The target is a polyketide cyclase/dehydrase/lipid transport protein from Mycobacteriales.

Target sequence: MNRIEVVQELAVAPPQLYSIISDTDSWGDWFTLHDRFLEQPPEQLQLNSRLVQAIRVMGMSHTVELTVTEFRPPIRLTLSGRGTGGMTCDFEFGIERSPAGTTLSISGVFEGPMLNAQLSRIVEEDGRTQLTASLDRLSTLAAARTPGPGR

Starting minibinder: SEEDAAIAKFIIEAFIDVVETAQEQNISPEEFKEEFEKMRDQAKDFVKKYGIPSEEADDVLERAEELYEEFERNGGESYDELIEKLKELKEEIQ

Modelled complex:
Amino acid sequence: MNRIEVVQELAVAPPQLYSIISDTDSWGDWFTLHDRFLEQPPEQLQLNSRLVQAIRVMGMSHTVELTVTEFRPPIRLTLSGRGTGGMTCDFEFGIERSPAGTTLSISGVFEGPMLNAQLSRIVEEDGRTQLTASLDRLSTLAAARTPGPGR
Amino acid sequence: SEEDAAIAKFIIEAFIDVVETAQEQNISPEEFKEEFEKMRDQAKDFVKKYGIPSEEADDVLERAEELYEEFERNGGESYDELIEKLKELKEEIQ
Repeated sequence: MNRIEVVQELAVAPPQLYSIISDTDSWGDWFTLHDRFLEQPPEQLQLNSRLVQAIRVMGMSHTVELTVTEFRPPIRLTLSGRGTGGMTCDFEFGIERSPAGTTLSISGVFEGPMLNAQLSRIVEEDGRTQLTASLDRLSTLAAARTPGPGR
Repeated sequence: SEEDAAIAKFIIEAFIDVVETAQEQNISPEEFKEEFEKMRDQAKDFVKKYGIPSEEADDVLERAEELYEEFERNGGESYDELIEKLKELKEEIQ
């Protein structure tokens, strides 16, 4: 299976979490797959927003053009991307309220014509590690940045 | 093998990406050198980390370095030529 999914409970309300996740200025602080923007991102994301950035796949940076394909605050953000060599990626953030605050799921898929079964398994393993690390950083960031209601 | 070839092609594609990005963004020669060396180090770490001893992967890394050195010796002016040579290297992989 090419899709990776990690899920974590965060002690922050869904609208606050969504505002952090959709703030591209924050991505360097928590989203470990994000390397850098190659073009200035829009000030605010919306449906069909375009991003040009480098992402890390197995530690190697790849230029991708991402498009926001679903923007539904505070519950869902989906991005779809294309890179060189026929590579594609998809990211989905799902946010649900829970008794502890929020259940956040992050899923991703990377595909390309050069990804055989072994390389795909390595990409999946790396991606799961990176998304888990991203969730841990995001939890810490959300706790530190929470204005008002998360008290 | 097909597995070694896929890894080698993945590495070459990463180098092509660095050069195409440098050309598109018209970055300085100093910045391009830094980006190329960063990719070389990332690719070496990838090969080491996943324990895939591959003559094809090692050969590709060496040949990409040689192509970059030739590019520099030629004045660092033809990104198109470097891109084409990297694509030719990719096509040599079976």

Every structure and outcome here is a computed prediction, and none rests on a binding measurement.

What does Q42R, in the binder's second helix, do to the starting design?

Prediction: Binding is predicted to be reduced. Glutamine lies against the target's G59 and M60 and hydrogen-bonds to the backbone of S61. Arginine still bonds to S61, but leaves M60 and brings its positive charge near the target's R56, a likely source of repulsion. The starting design remains the template, the best design so far and the basis for the next round.

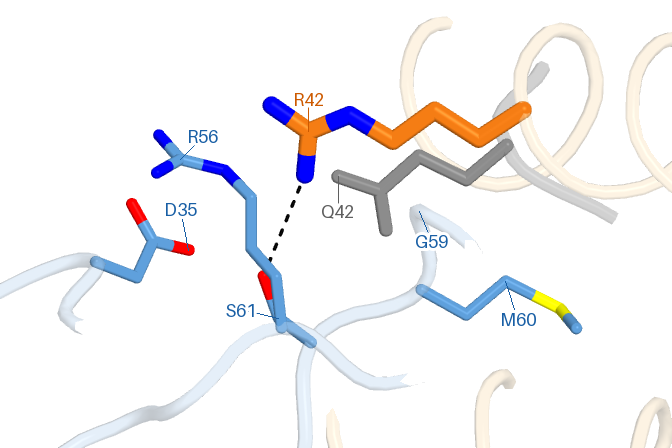
Q42R near the target's R56, G59, M60 and S61, with the old side chain gray, the new one orange and target residues blue. The close-ups each come from a single predicted structure, whose polar contacts are dashed; only those that persist from model to model count as bonds in the text.

How does I52L, in a binder loop, compare?

Prediction: Predicted binding is essentially unchanged. Isoleucine has no lasting contact with the target, and leucine only grazes its I122, so the template keeps isoleucine.

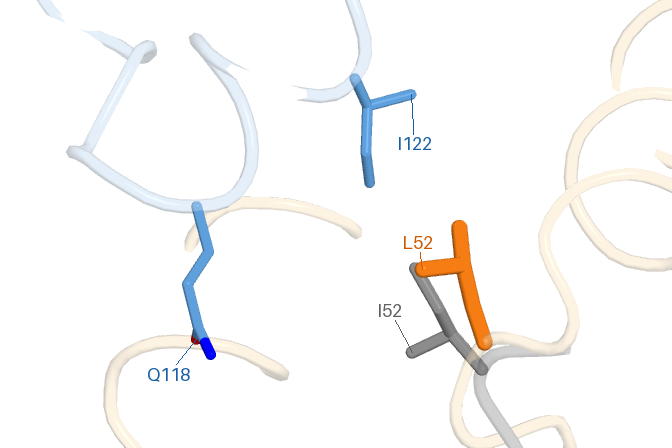
I52L with the target's Q118 and I122.

What happens with Q25Y in the first helix together with F46A in the second?

Prediction: The pair is predicted to be helpful. Tyrosine gives up glutamine's hydrogen bond to the backbone of the target's L38, but rests against L38 and E39 and bonds to the latter. Alanine only brushes the target's M58 and M60, where phenylalanine sat snugly, while the binder's Y50 gains a hydrogen bond to the target's D126. Either replacement could be responsible, and both enter the template.

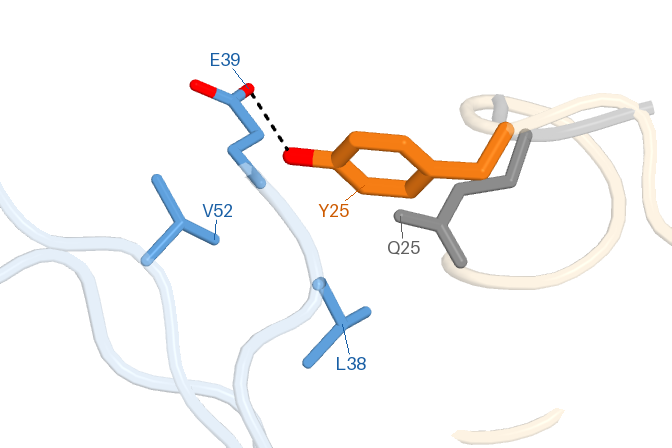
Q25Y with the target's L38, E39 and V52.

What about M39W in the second helix?

Prediction: Predicted affinity stays about level. Methionine touches the target's M60 and S61, whereas the bulkier tryptophan keeps only M60. The first helix gains contacts with the target's I122 and M60, but the binder's Y50 loses its bond to D126. These shifts may cancel out, and methionine stays.

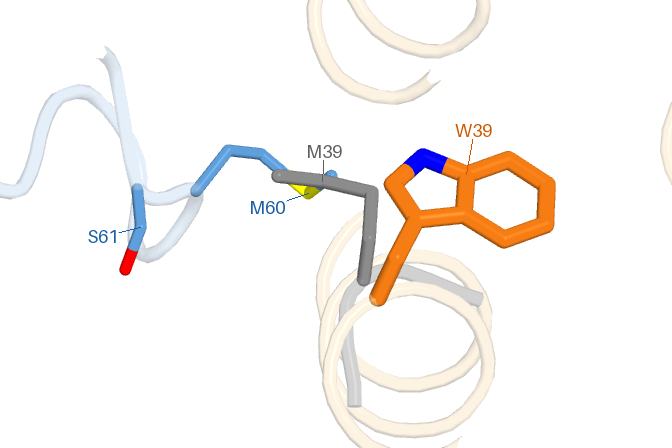
M39W with the target's M60 and S61.

How does the design respond to D17L in the first helix?

Prediction: Predicted affinity is far lower. Aspartate sits against the target's H62, T63 and T84, hydrogen-bonding to both the side chain and backbone of T63. Leucine, which cannot form such bonds, lies against S61 and H62 instead, and the binder's E13 loses contacts with the target's T84 and G85. This spot appears to need a polar group, and the template keeps D17.

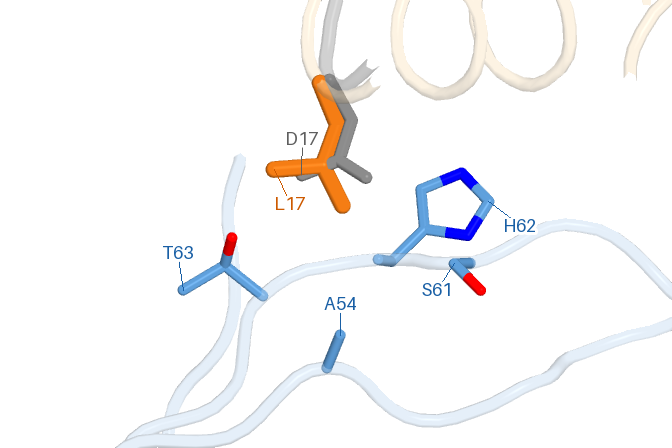
D17L with the target's S61, H62 and T63, the old binder laid onto the new pose.

What does A14M, a turn earlier in that helix, do?

Prediction: Predicted binding is improved. Alanine hardly reaches the target's M60 and H62. Methionine settles against both and extends to M87, which the binder's F10 now touches too. A longer, flexible hydrophobic chain probably fills space that alanine leaves empty. M14 joins the template.

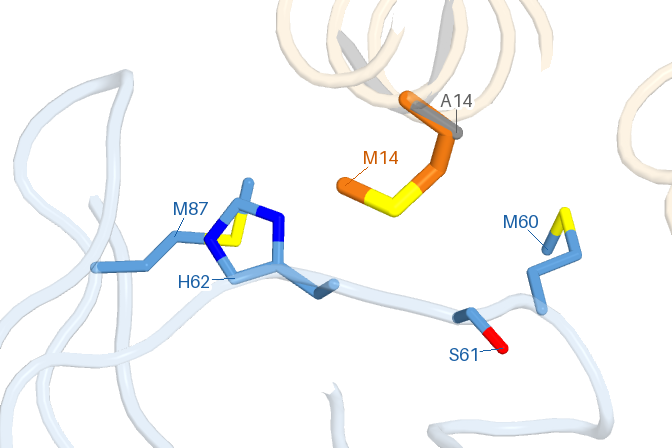
A14M with the target's M60, H62 and M87.

What is the effect of A46I in the second helix?

Prediction: The replacement is predicted to be very harmful. Isoleucine makes fuller contact with the target's M58 and M60, but the binder's Y50 comes away from the target's D126, and Y25 loses its hydrogen bond to E39. A side chain that branches so close to the backbone may nudge the helix out of place, though the contacts alone do not explain so large a drop. Alanine stays.

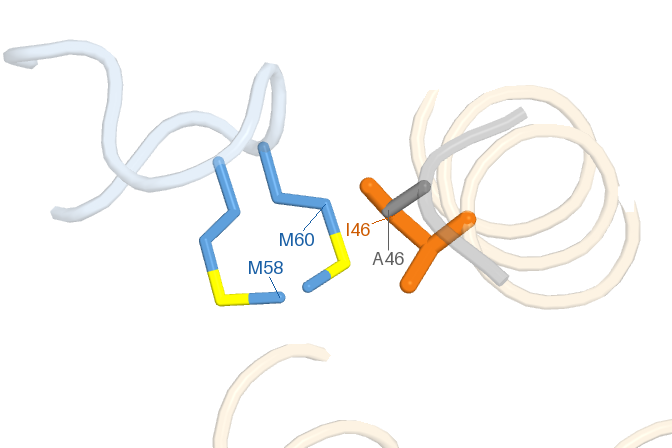
A46I with the target's M58 and M60.

How does K38M, also in the second helix, fare?

Prediction: It is predicted to be harmless, with no gain either. Lysine forms a salt bridge with the target's D35 but also sits near the positive R36. Methionine has no stable target contact, so an attraction and a repulsion may disappear together. The template keeps lysine.

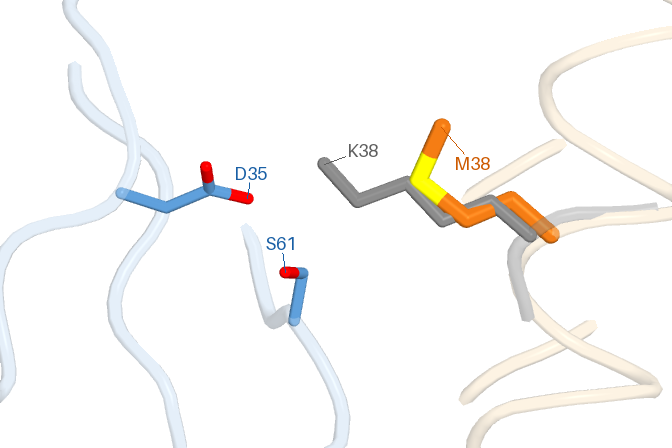
K38M with the target's D35 and S61.

What comes of pairing M14L in the first helix with E35Q in the second?

Prediction: Predicted binding is about the same. Leucine retains the target's M60 and H62 but misses M87. Glutamine turns the salt bridge with the target's R36 into a hydrogen bond. Both seem to be workable substitutes, although their separate effects are unknown, and neither is carried forward.

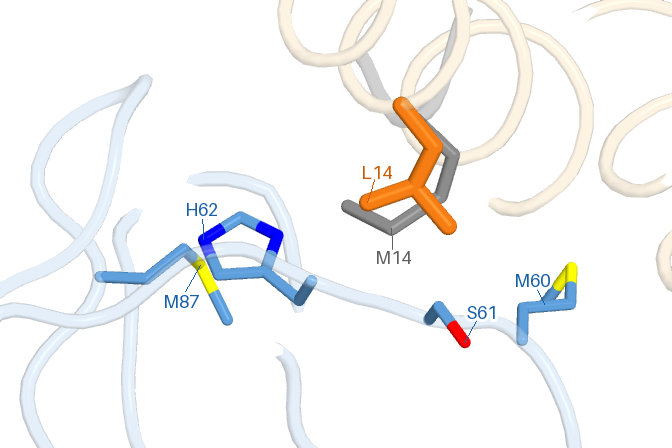
M14L with the target's M60, H62 and M87.

What does T21L do in the first helix?

Prediction: Predicted affinity is lower. Both side chains touch the target's L38, but only threonine has a hydroxyl to bond with T63. Losing that small polar group beside the target's strand plausibly accounts for the cost, and T21 remains.

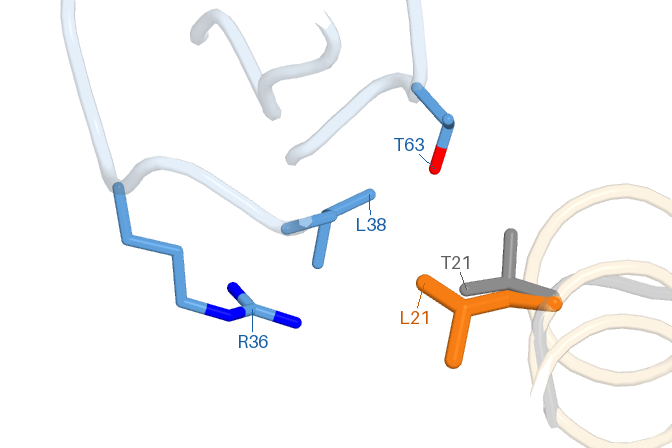
T21L with the target's R36, L38 and T63.

And K9T, earlier in the same helix?

Prediction: Predicted binding is unchanged, or nearly so. Threonine rests against the target's M114, which lysine only skims. The added contact seems too minor to matter and is not adopted.

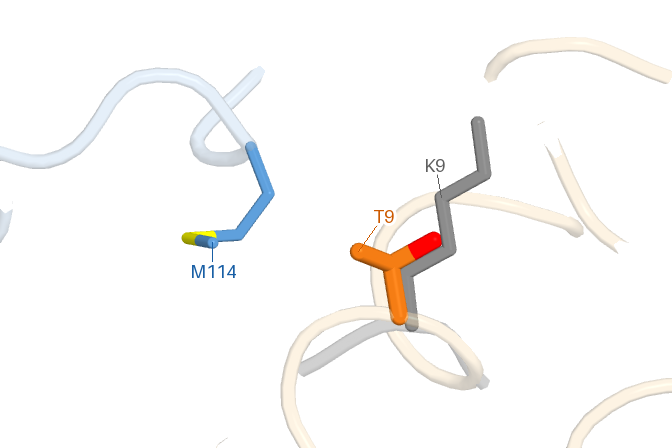
K9T with the target's M114.

What happens when E2K, near the binder's N-terminus, is combined with R73D in the third helix?

Prediction: Together the charge reversals are predicted to be harmless but no help. Glutamate makes only glancing contact with the target's N116, while K2 bonds to it through the backbone, which needs no particular side chain. Position 73 stays clear of the target in both forms. The template does not change.

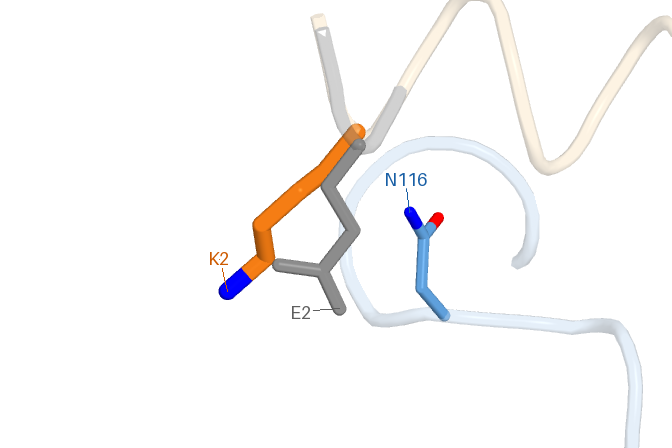
E2K with the target's N116.

How do K9R and F10N, neighbors in the first helix, work out?

Prediction: Predicted binding is sharply reduced, and the complex can no longer be modelled with confidence. In the template, F10 nestles among the target's V57, M60, M87, F110, L115 and L119, while K9 is peripheral. Putting a small polar amide in place of that ring is the likelier cause, though the two replacements are not tested separately. Both are dropped.

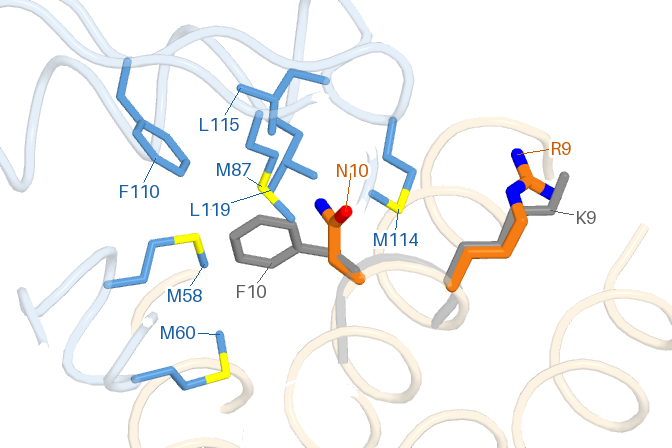
F10N and K9R, with the variant laid onto the earlier design's pose near the target's M60, M87, F110, L115 and L119.

What is the effect of E3Q, at the start of the first helix?

Prediction: Predicted affinity holds steady. Glutamate and glutamine both lie against the target's Q118, suggesting that this contact does not depend on charge. E3 stays.

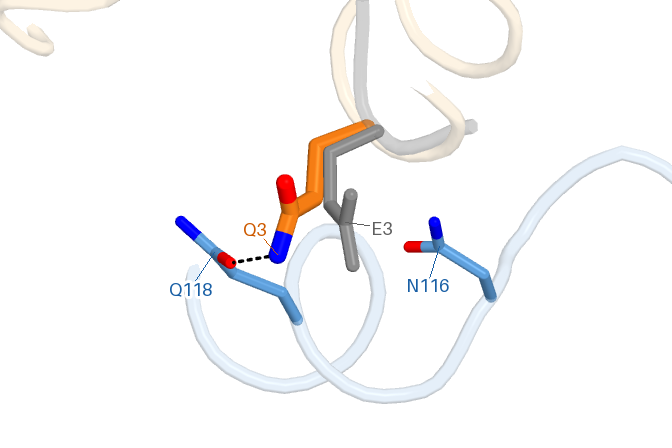
E3Q with the target's N116 and Q118.

What does K38Q do in the second helix?

Prediction: Predicted binding is again about unchanged. Like methionine, glutamine gives up both the salt bridge to the target's D35 and the closeness to R36. The charge here looks dispensable, but the template retains it.

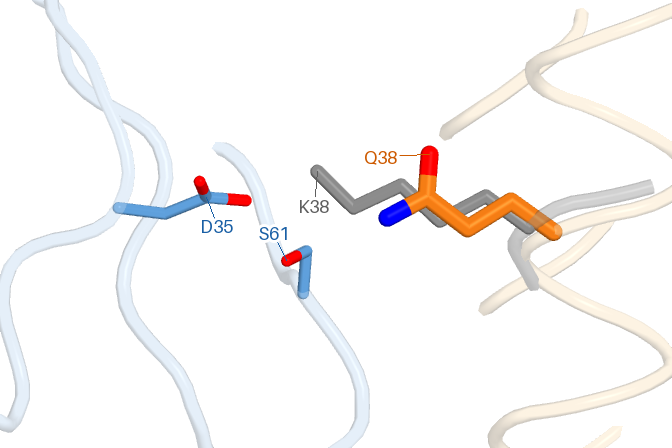
K38Q with the target's D35 and S61.

How does D17N in the first helix compare?

Prediction: Predicted affinity is higher. Asparagine keeps the hydrogen bond to the backbone of the target's T63 and trades the bond to its side chain for bonds to H62 and T84. An amide can both donate and accept hydrogen bonds, which may suit this polar patch better than aspartate and far better than leucine. The gain comes even though the binder's M14 loses the target's M87, T21 exchanges its bond to T63 for simple contact, and Y25 loses its bond to E39. N17 enters the template.

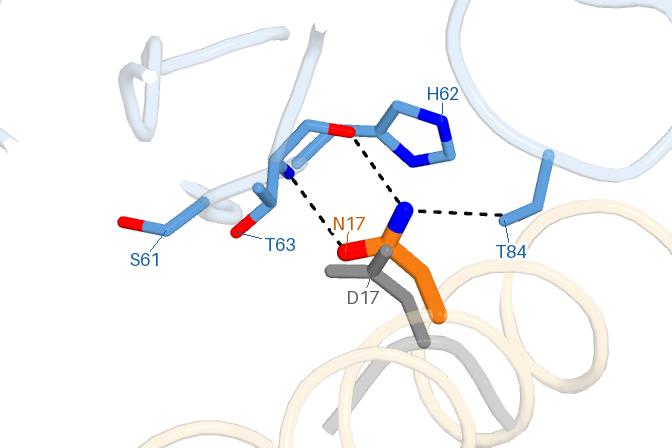
D17N with the target's H62, T63 and T84.

What about E24I, further along that helix?

Prediction: The replacement is predicted to be harmless, without a clear benefit. It removes a negative charge near the target's E65, and the binder's Y25 regains its bond to E39, but isoleucine finds no lasting contact of its own. The like charges apparently cost little, and glutamate stays.

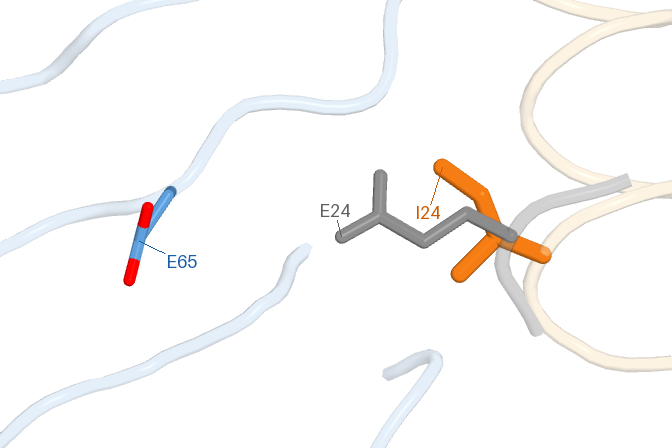
E24I with the target's E65.

The best design overall carries A14M, D17N, Q25Y and F46A. Its predicted binding is greatly improved over the start, and its interface is modelled with confidence.

Final sequence: SEEDAAIAKFIIEMFINVVETAQEYNISPEEFKEEFEKMRDQAKDAVKKYGIPSEEADDVLERAEELYEEFERNGGESYDELIEKLKELKEEIQ

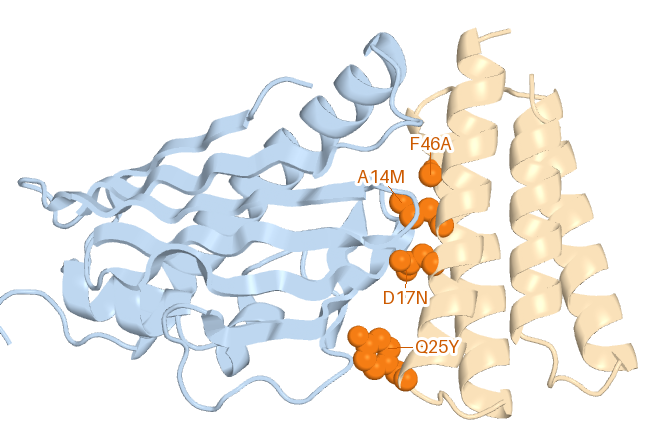
The final complex, with the target pale blue, the binder pale orange and side chains that differ from the start as orange spheres.

The predictions favor a binder that fills the hydrophobic patch around the target's M60, M87, F110, L115 and L119. Phenylalanine at binder position 10 appears to be the anchor, supported by methionine, or perhaps leucine, at 14. Next to them, the target's H62, T63 and T84 call for polar partners: asparagine at 17 and threonine at 21, along with the glutamate at 13 that bonds to T84 and G85.

In the second helix, the predictions favor glutamine at 42 against the target's G59 to S61. The best design also pairs alanine at 46 with tyrosine at 25, which lies by the target's L38 and E39, while Y50 reaches I122 and D126. Binder positions 3, 9, 24, 38, 39 and 52 tolerate the replacements tried. The choices to avoid are leucine at 17 or 21, arginine at 42, isoleucine at 46 and, most likely, a small polar residue at 10.